# Side-chain replacements in a minibinder against a UspA domain protein

The target was a UspA domain protein from Halobacteria.

Target sequence: MYQVVVPIDTDEERAMRAVDYVMDLIAADGPVGDSDKLAVTIVNVFEEFTAVDEGSRVTSAELYDPDDLPTAVTVARDELEDAGIETEVVRCHGDPSDEIIEYADSVDADVLVVPTRKRSPVGKAVFGSVTQNMILGTNRPVAVV

Starting binder sequence: GPNAASDGETRFLMRQVRRRYPGSRVTLDLQAWFSEDVIREQLADVPFRIRRKPDGRIELVIDFRNRR

Computed backbone of the complex, before any changes:
């Protein structure tokens, strides 16, 4: 089973670029060639914070409704599942690069598929700090899409 | 400064906070990454205060007791 980890936040356009990359992997002429041979873990990471109400302190993990997923996540999951791809969604709270790398290690990921901002007019990708930290923090292949 | 990803996550945060604290005064200690502009937009209907702390984090105090 080829294991793909995809971080998805609230941005639908970036989510769909990651989905498109996965669809290319399973295409008949792609490197995997079959939806039955690939599994995706969508990692939805939120920044940690705390809230205080009448002296009671809670973390963002405790505050957030675990059943309320961003539309970008649900649309990506549904598209991958409709294509016959085994898909799991995981919610994390913490430093995005650390959480994504930790999860990739836990499933022994073959690749991290990281959508980034649109390329510059000259075709060069503009990397955000999370993308840079993932590239520097893992020995696993990173596909920046 | 915040971008489209920061804006989206900040909107999602505000949805969670409103659902969790519908009639309370709540204080949030947020990372600097969250969008101050989106916070102000989302809280136009209630009293709130934003203060940038010396460490760069954002203190946000919201009073949902005064009608949304």

Nothing was measured in the laboratory; every structure and every effect on binding was a model's prediction.

1. The first candidate introduced Ala5→Thr in the binder's first helix, where alanine had grazed target Asp9, Thr10 and Arg14. Predicted affinity held steady. Threonine formed a hydrogen bond to target Arg14 without evident benefit, and the starting design remained the parent sequence, to be succeeded only by a better candidate.

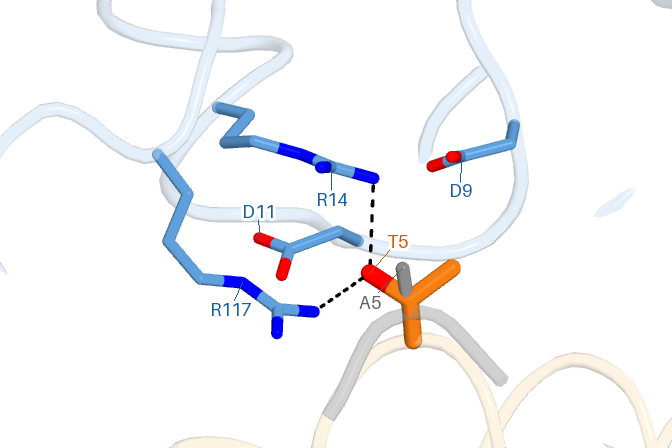
Ala5→Thr near target Asp9, Asp11, Arg14 and Arg117, with the old side chain gray, the new one orange and target residues blue. These views use one predicted model apiece and draw its polar contacts as dashes; some don't hold up in repeat predictions, and the text doesn't count them.

2. Arg15→Gln was paired with Leu28→Ala. The helical arginine had formed a salt bridge with target Asp68, while the leucine, in the first strand, had rested against target Phe49 and Ala51. Together they made predicted binding far weaker. No reliable pose emerged, and the loss of charge could not be separated from the loss of hydrophobic bulk.

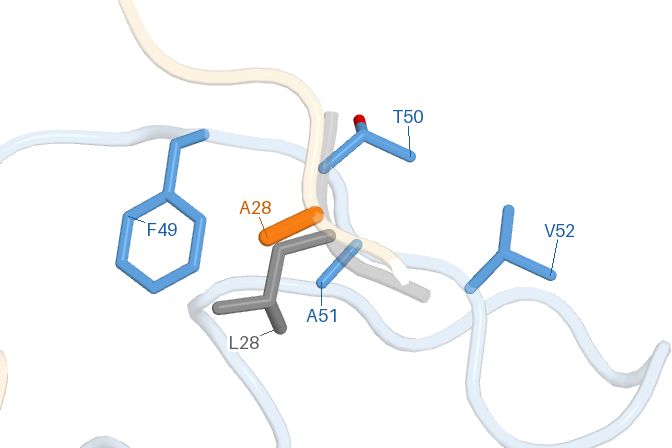
Leu28→Ala with target Phe49, Thr50, Ala51 and Val52.

3. Arg19→Lys altered a helical residue salt-bridged to target Asp65 and Asp68, and Gln31→Pro a loop residue that skimmed target Glu47 and Glu48. The modelled interface was plausibly more stable, and both replacements entered the parent sequence. Lysine kept both bridges and packed against Asp65, proline reached target Phe49, and binder Glu9 gained contacts with target Thr10. Added packing or a stiffer loop may have helped, although neither replacement could be credited alone.

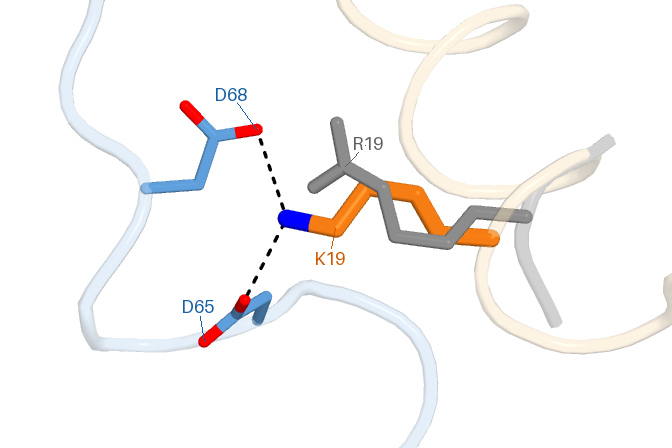
Arg19→Lys with target Asp65 and Asp68.

4. Phe12→Asn replaced a helical residue whose ring lay among target Phe46, Tyr64, Asp68, Leu69 and Pro70. With asparagine in place, predicted binding fell steeply. The binder could not be placed with confidence, probably because a small polar amide could not fill this largely hydrophobic pocket.

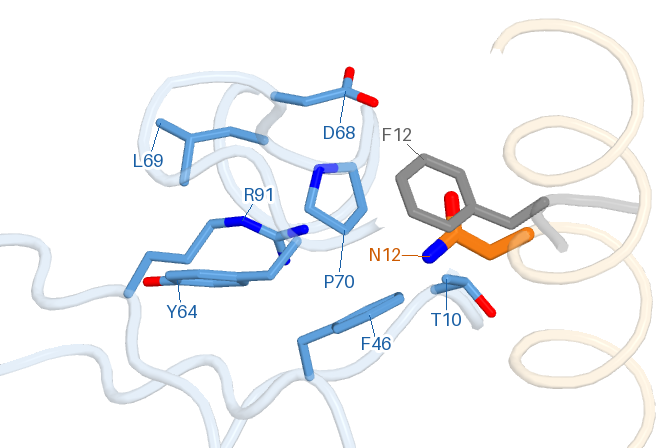
Phe12→Asn with target Thr10, Phe46, Tyr64, Asp68, Leu69, Pro70 and Arg91.

5. Gly1→Ser was evaluated at the binder's amino terminus, which had no lasting contact with the target. This candidate was predicted to bind about as strongly as the parent sequence and was not retained. Serine also stayed free of the target, which likely explained the indifference.

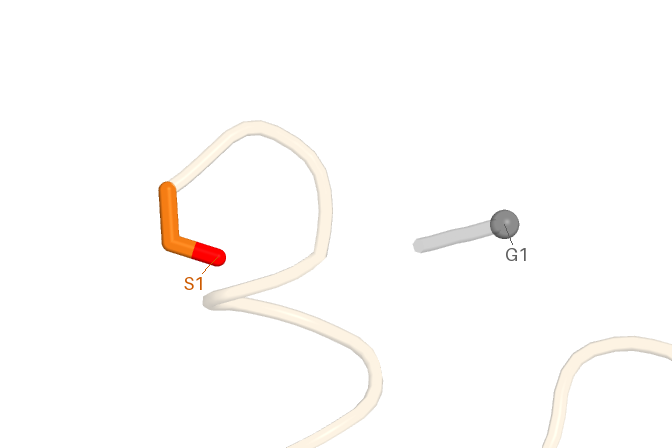
Gly1→Ser, with the old binder laid onto the new pose and no target residue near enough to draw.

6. Leu30→Gln changed a first-strand residue that leaned on target Phe49. Computed binding strength seemed far lower than for the parent sequence. No dependable pose was found, suggesting that the target's aromatic ring needed a nonpolar partner here.

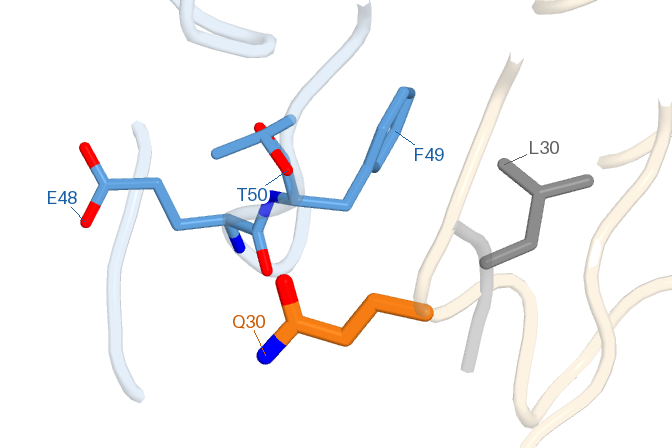
Leu30→Gln laid onto the earlier design's pose, with target Glu48, Phe49 and Thr50.

7. Val17→Trp lay in the first helix, where valine had touched target Leu63. A binder carrying it was expected to lose much of its affinity. The model settled on no convincing arrangement, perhaps because the indole was too large for the space between helix and target.

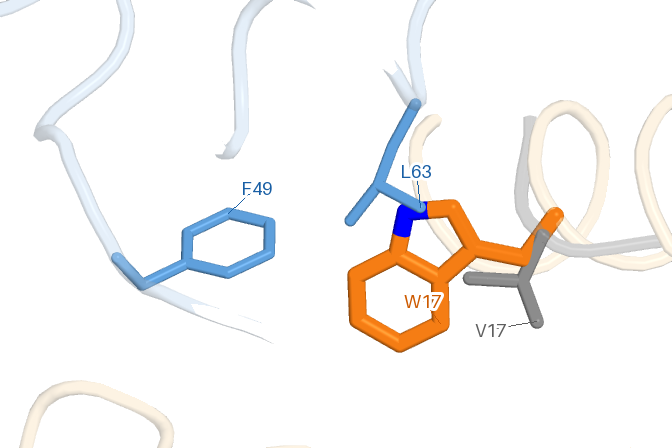
Val17→Trp with target Phe49 and Leu63.

8. Ser24→Pro affected the loop before the first strand, where serine had brushed target Asp53. The replacement made predicted binding weaker. Proline packed against target Glu54, so the contacts did not explain the decline; its constrained backbone may have suited this loop poorly.

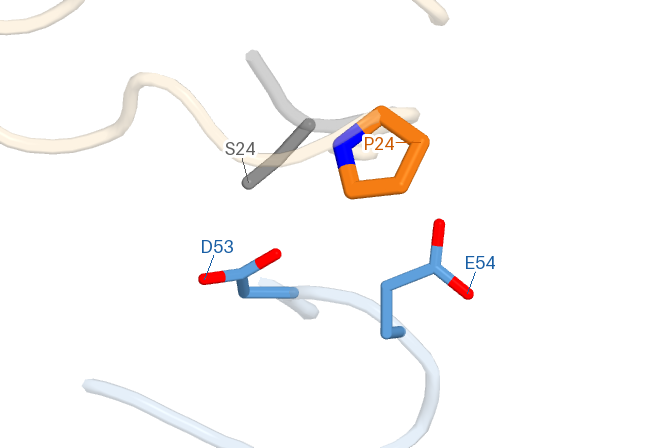
Ser24→Pro with target Asp53 and Glu54.

9. Trp33→Ser exchanged a loop residue that both lay against target Glu47 and hydrogen-bonded to it. The predicted interface was plausibly more stable, and this candidate became the parent sequence. Serine kept the hydrogen bond, while binder Leu28 gained packing with target Phe49 and binder Pro31 with target Glu47; binder Glu9 lost its packing with target Thr10. A small hydroxyl apparently served the glutamate while letting neighbouring residues settle closer.

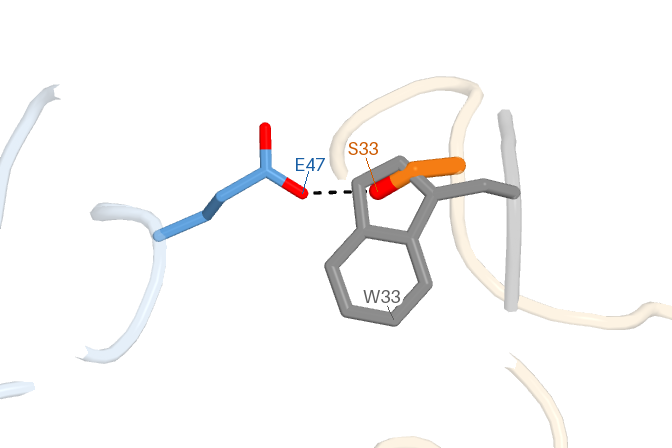
Trp33→Ser with target Glu47.

10. Pro31→Tyr replaced the loop proline, which now contacted target Glu47 and Phe49. With tyrosine in place, computed binding fell. The new ring met Glu47 but not Phe49, suggesting that proline's compact shape or fixed backbone held the loop against the target's phenylalanine.

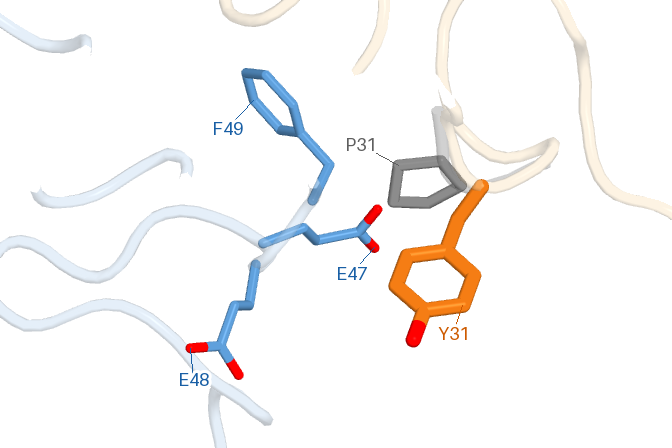
Pro31→Tyr with target Glu47, Glu48 and Phe49.

11. Arg15→Leu and Leu28→Ala were evaluated together, at the salt bridge to target Asp68 and the strand contact with target Phe49 and Ala51. This candidate was predicted to bind more weakly than the parent sequence. Binder Leu15 made no persistent contact, and Ala28 reached only target Ala51. Binder Arg20 and Phe34 also lost packing, although Ser24 gained a hydrogen bond to target Asp53. Either replacement could have been responsible. The decline was milder than in the second candidate, but both residue 15 and the parent sequence differed.

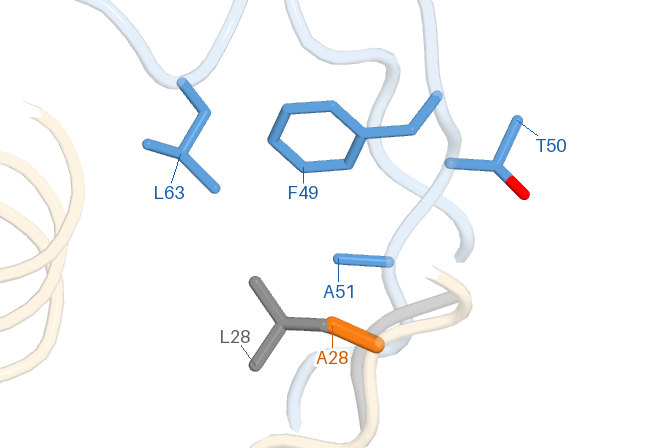
Leu28→Ala with target Phe49, Thr50, Ala51 and Leu63.

12. Phe12→Tyr, in the pocket around target Phe46 and Tyr64, accompanied Pro31→Arg, at the contact with target Glu47 and Phe49. Modelled binding strength seemed lower than for the parent sequence. Tyrosine hydrogen-bonded to target Arg91 and the Asp68 backbone but no longer packed against Asp68 or Leu69, while arginine only skirted target Glu47 and Glu48. Losing proline may have sufficed, as the tenth candidate suggested, so tyrosine's own effect remained unresolved.

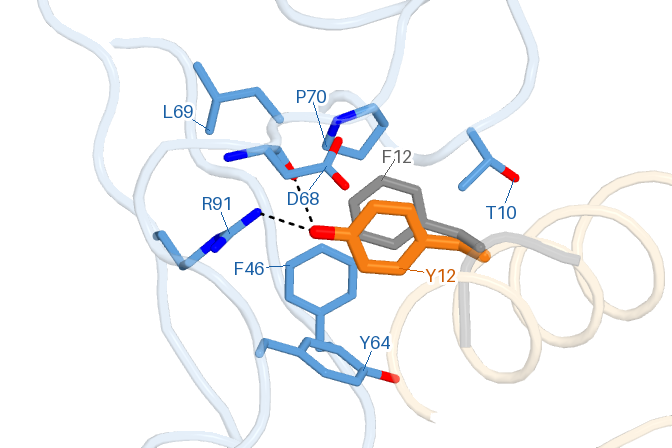
Phe12→Tyr with target Thr10, Phe46, Tyr64, Asp68, Leu69, Pro70 and Arg91.

13. Glu9→Leu and Gln16→Trp both lay in the first helix. Glutamate had contacted target Thr10 and Phe46, near the like charge of Asp9; glutamine had packed against target Tyr64 and Asp68, hydrogen-bonding to Asp68 and the Asp65 backbone. Affinity was expected to drop sharply in a binder carrying both. The pose shifted: leucine met target Phe46 and Glu47, tryptophan met target Val58 and Leu63, and binder Phe12 parted from target Tyr64, Asp68 and Leu69. Lost hydrogen bonds and added bulk may together have displaced the helix.

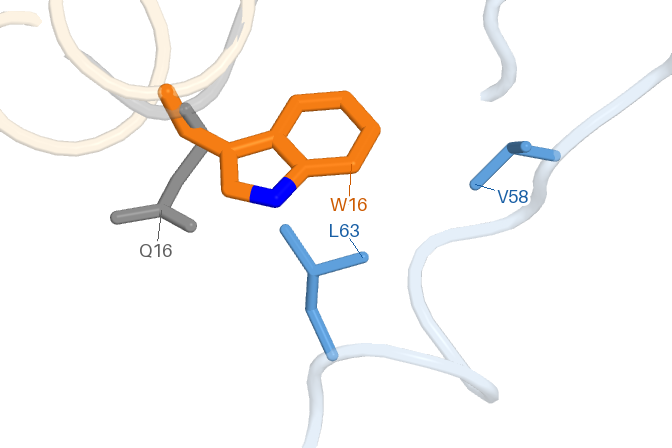
Gln16→Trp with target Val58 and Leu63, the old binder laid onto the new pose.

14. Arg25→Leu changed a strand residue at the fringe of target Val52, Asp53 and Glu54, and Val46→Ala a loop residue without stable target contact. The pair made predicted binding essentially no different and was not kept. Leucine remained as marginal as arginine, and alanine engaged nothing, consistent with both positions being peripheral.

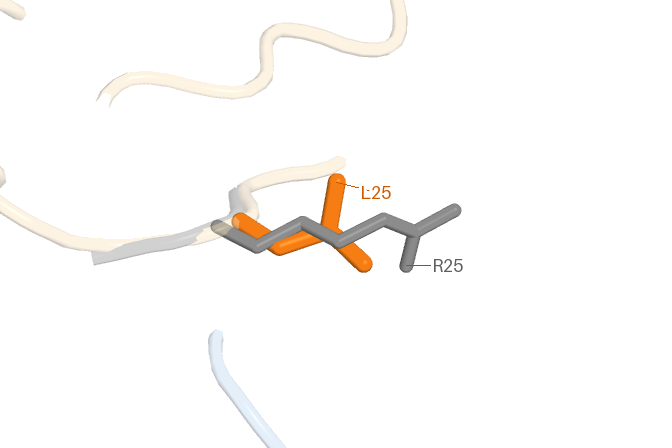
Arg25→Leu, with no target residue close enough to draw.

15. Gly8→Ala added a methyl group to the first helix, where glycine had lightly touched target Thr10. The modelled interface was plausibly as stable as before, and the parent sequence stood. Contact with Thr10 stayed faint, so the methyl group probably found little to pack against.

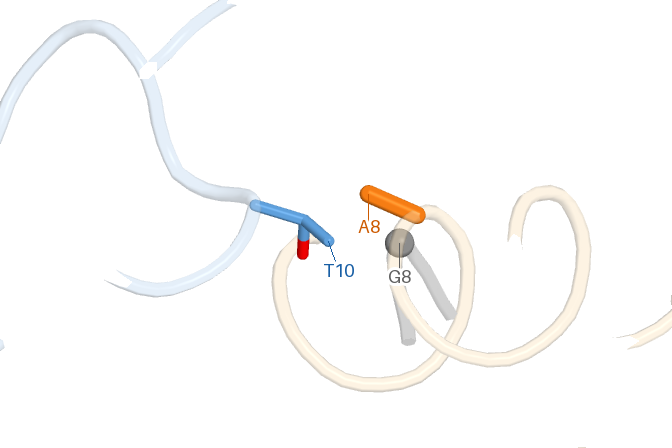
Gly8→Ala with target Thr10.

16. Leu13→Trp was combined with Asp29→Phe. The helical leucine had sat against target Phe49 and Tyr64, and the strand aspartate had shared a backbone hydrogen bond with target Thr50. With both in place, predicted binding fell greatly, and no trustworthy pose remained. Crowding by tryptophan was a reasonable explanation, since phenylalanine could in principle keep a backbone bond, but neither replacement was isolated.

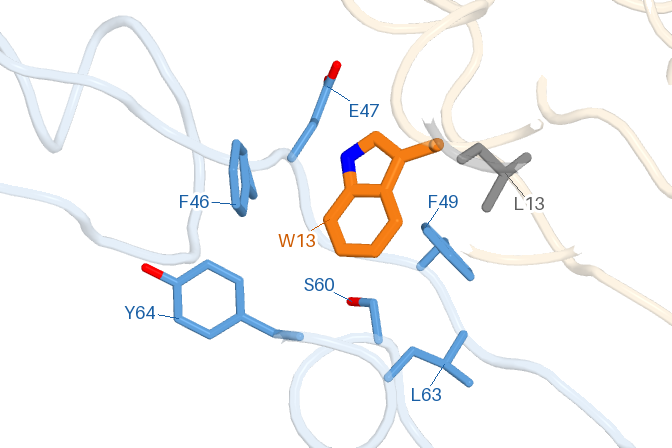
Leu13→Trp with target Phe46, Glu47, Phe49, Ser60, Leu63 and Tyr64.

17. Leu13→Ala was evaluated alone, at the same contact with target Phe49 and Tyr64. This candidate was predicted to bind more strongly than the parent sequence and succeeded it. Alanine kept only the Phe49 contact, and binder Leu28 lost its own contact with that ring, but binder Val17 and Tyr21 gained packing with target Phe49 and Ala51, respectively. The shorter side chain may have let the helix seat more closely.

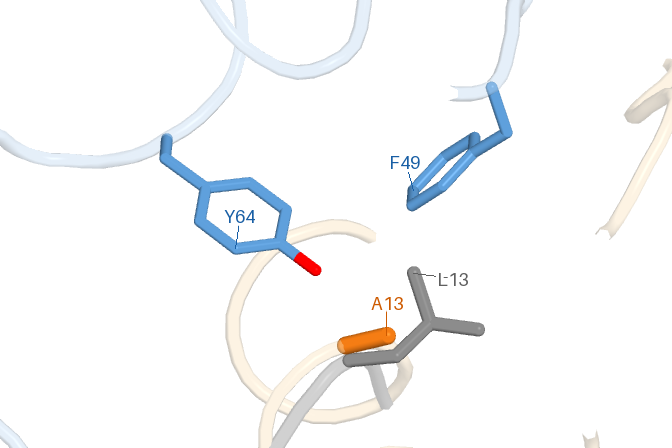
Leu13→Ala with target Phe49 and Tyr64.

The best design thus carried Leu13→Ala, Arg19→Lys, Gln31→Pro and Trp33→Ser. It ranked far above the starting binder, and its interface was predicted with confidence.

Final binder sequence: GPNAASDGETRFAMRQVRKRYPGSRVTLDLPASFSEDVIREQLADVPFRIRRKPDGRIELVIDFRNRR

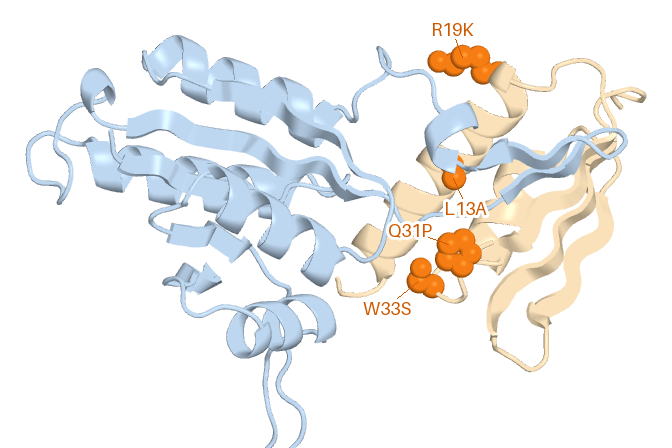
The final complex, with the target pale blue, the binder pale orange and side chains that differ from the start as orange spheres.

The predictions favored a binder with a closely fitted hydrophobic face. Its Phe12 filled the pocket formed by target Phe46, Tyr64, Asp68, Leu69 and Pro70. Around target Phe49 it placed a small Ala13, a modest Val17, a nonpolar Leu30, a compact Pro31 and an aromatic Phe34. Binder Arg20, Tyr21 and Leu28 extended the packing across target Leu63 and Ala51, while the backbones of binder Thr27 and Asp29 paired with target Val52 and Thr50. The acidic surroundings were best met by cations and hydrogen-bond donors: binder Arg15, Gln16 and Lys19 at target Asp65 and Asp68, and a small polar Ser33 at target Glu47.

The predictions disfavored polar amides at binder positions 12 and 30, tryptophan at 17, proline at 24 and large substitutes for Pro31. On the weaker evidence of paired replacements, they also argued against tryptophan at 13 or 16, and against removing the charge at 15 while shortening Leu28. The replacements tried at peripheral positions 1, 5, 8, 25 and 46 offered no predicted advantage.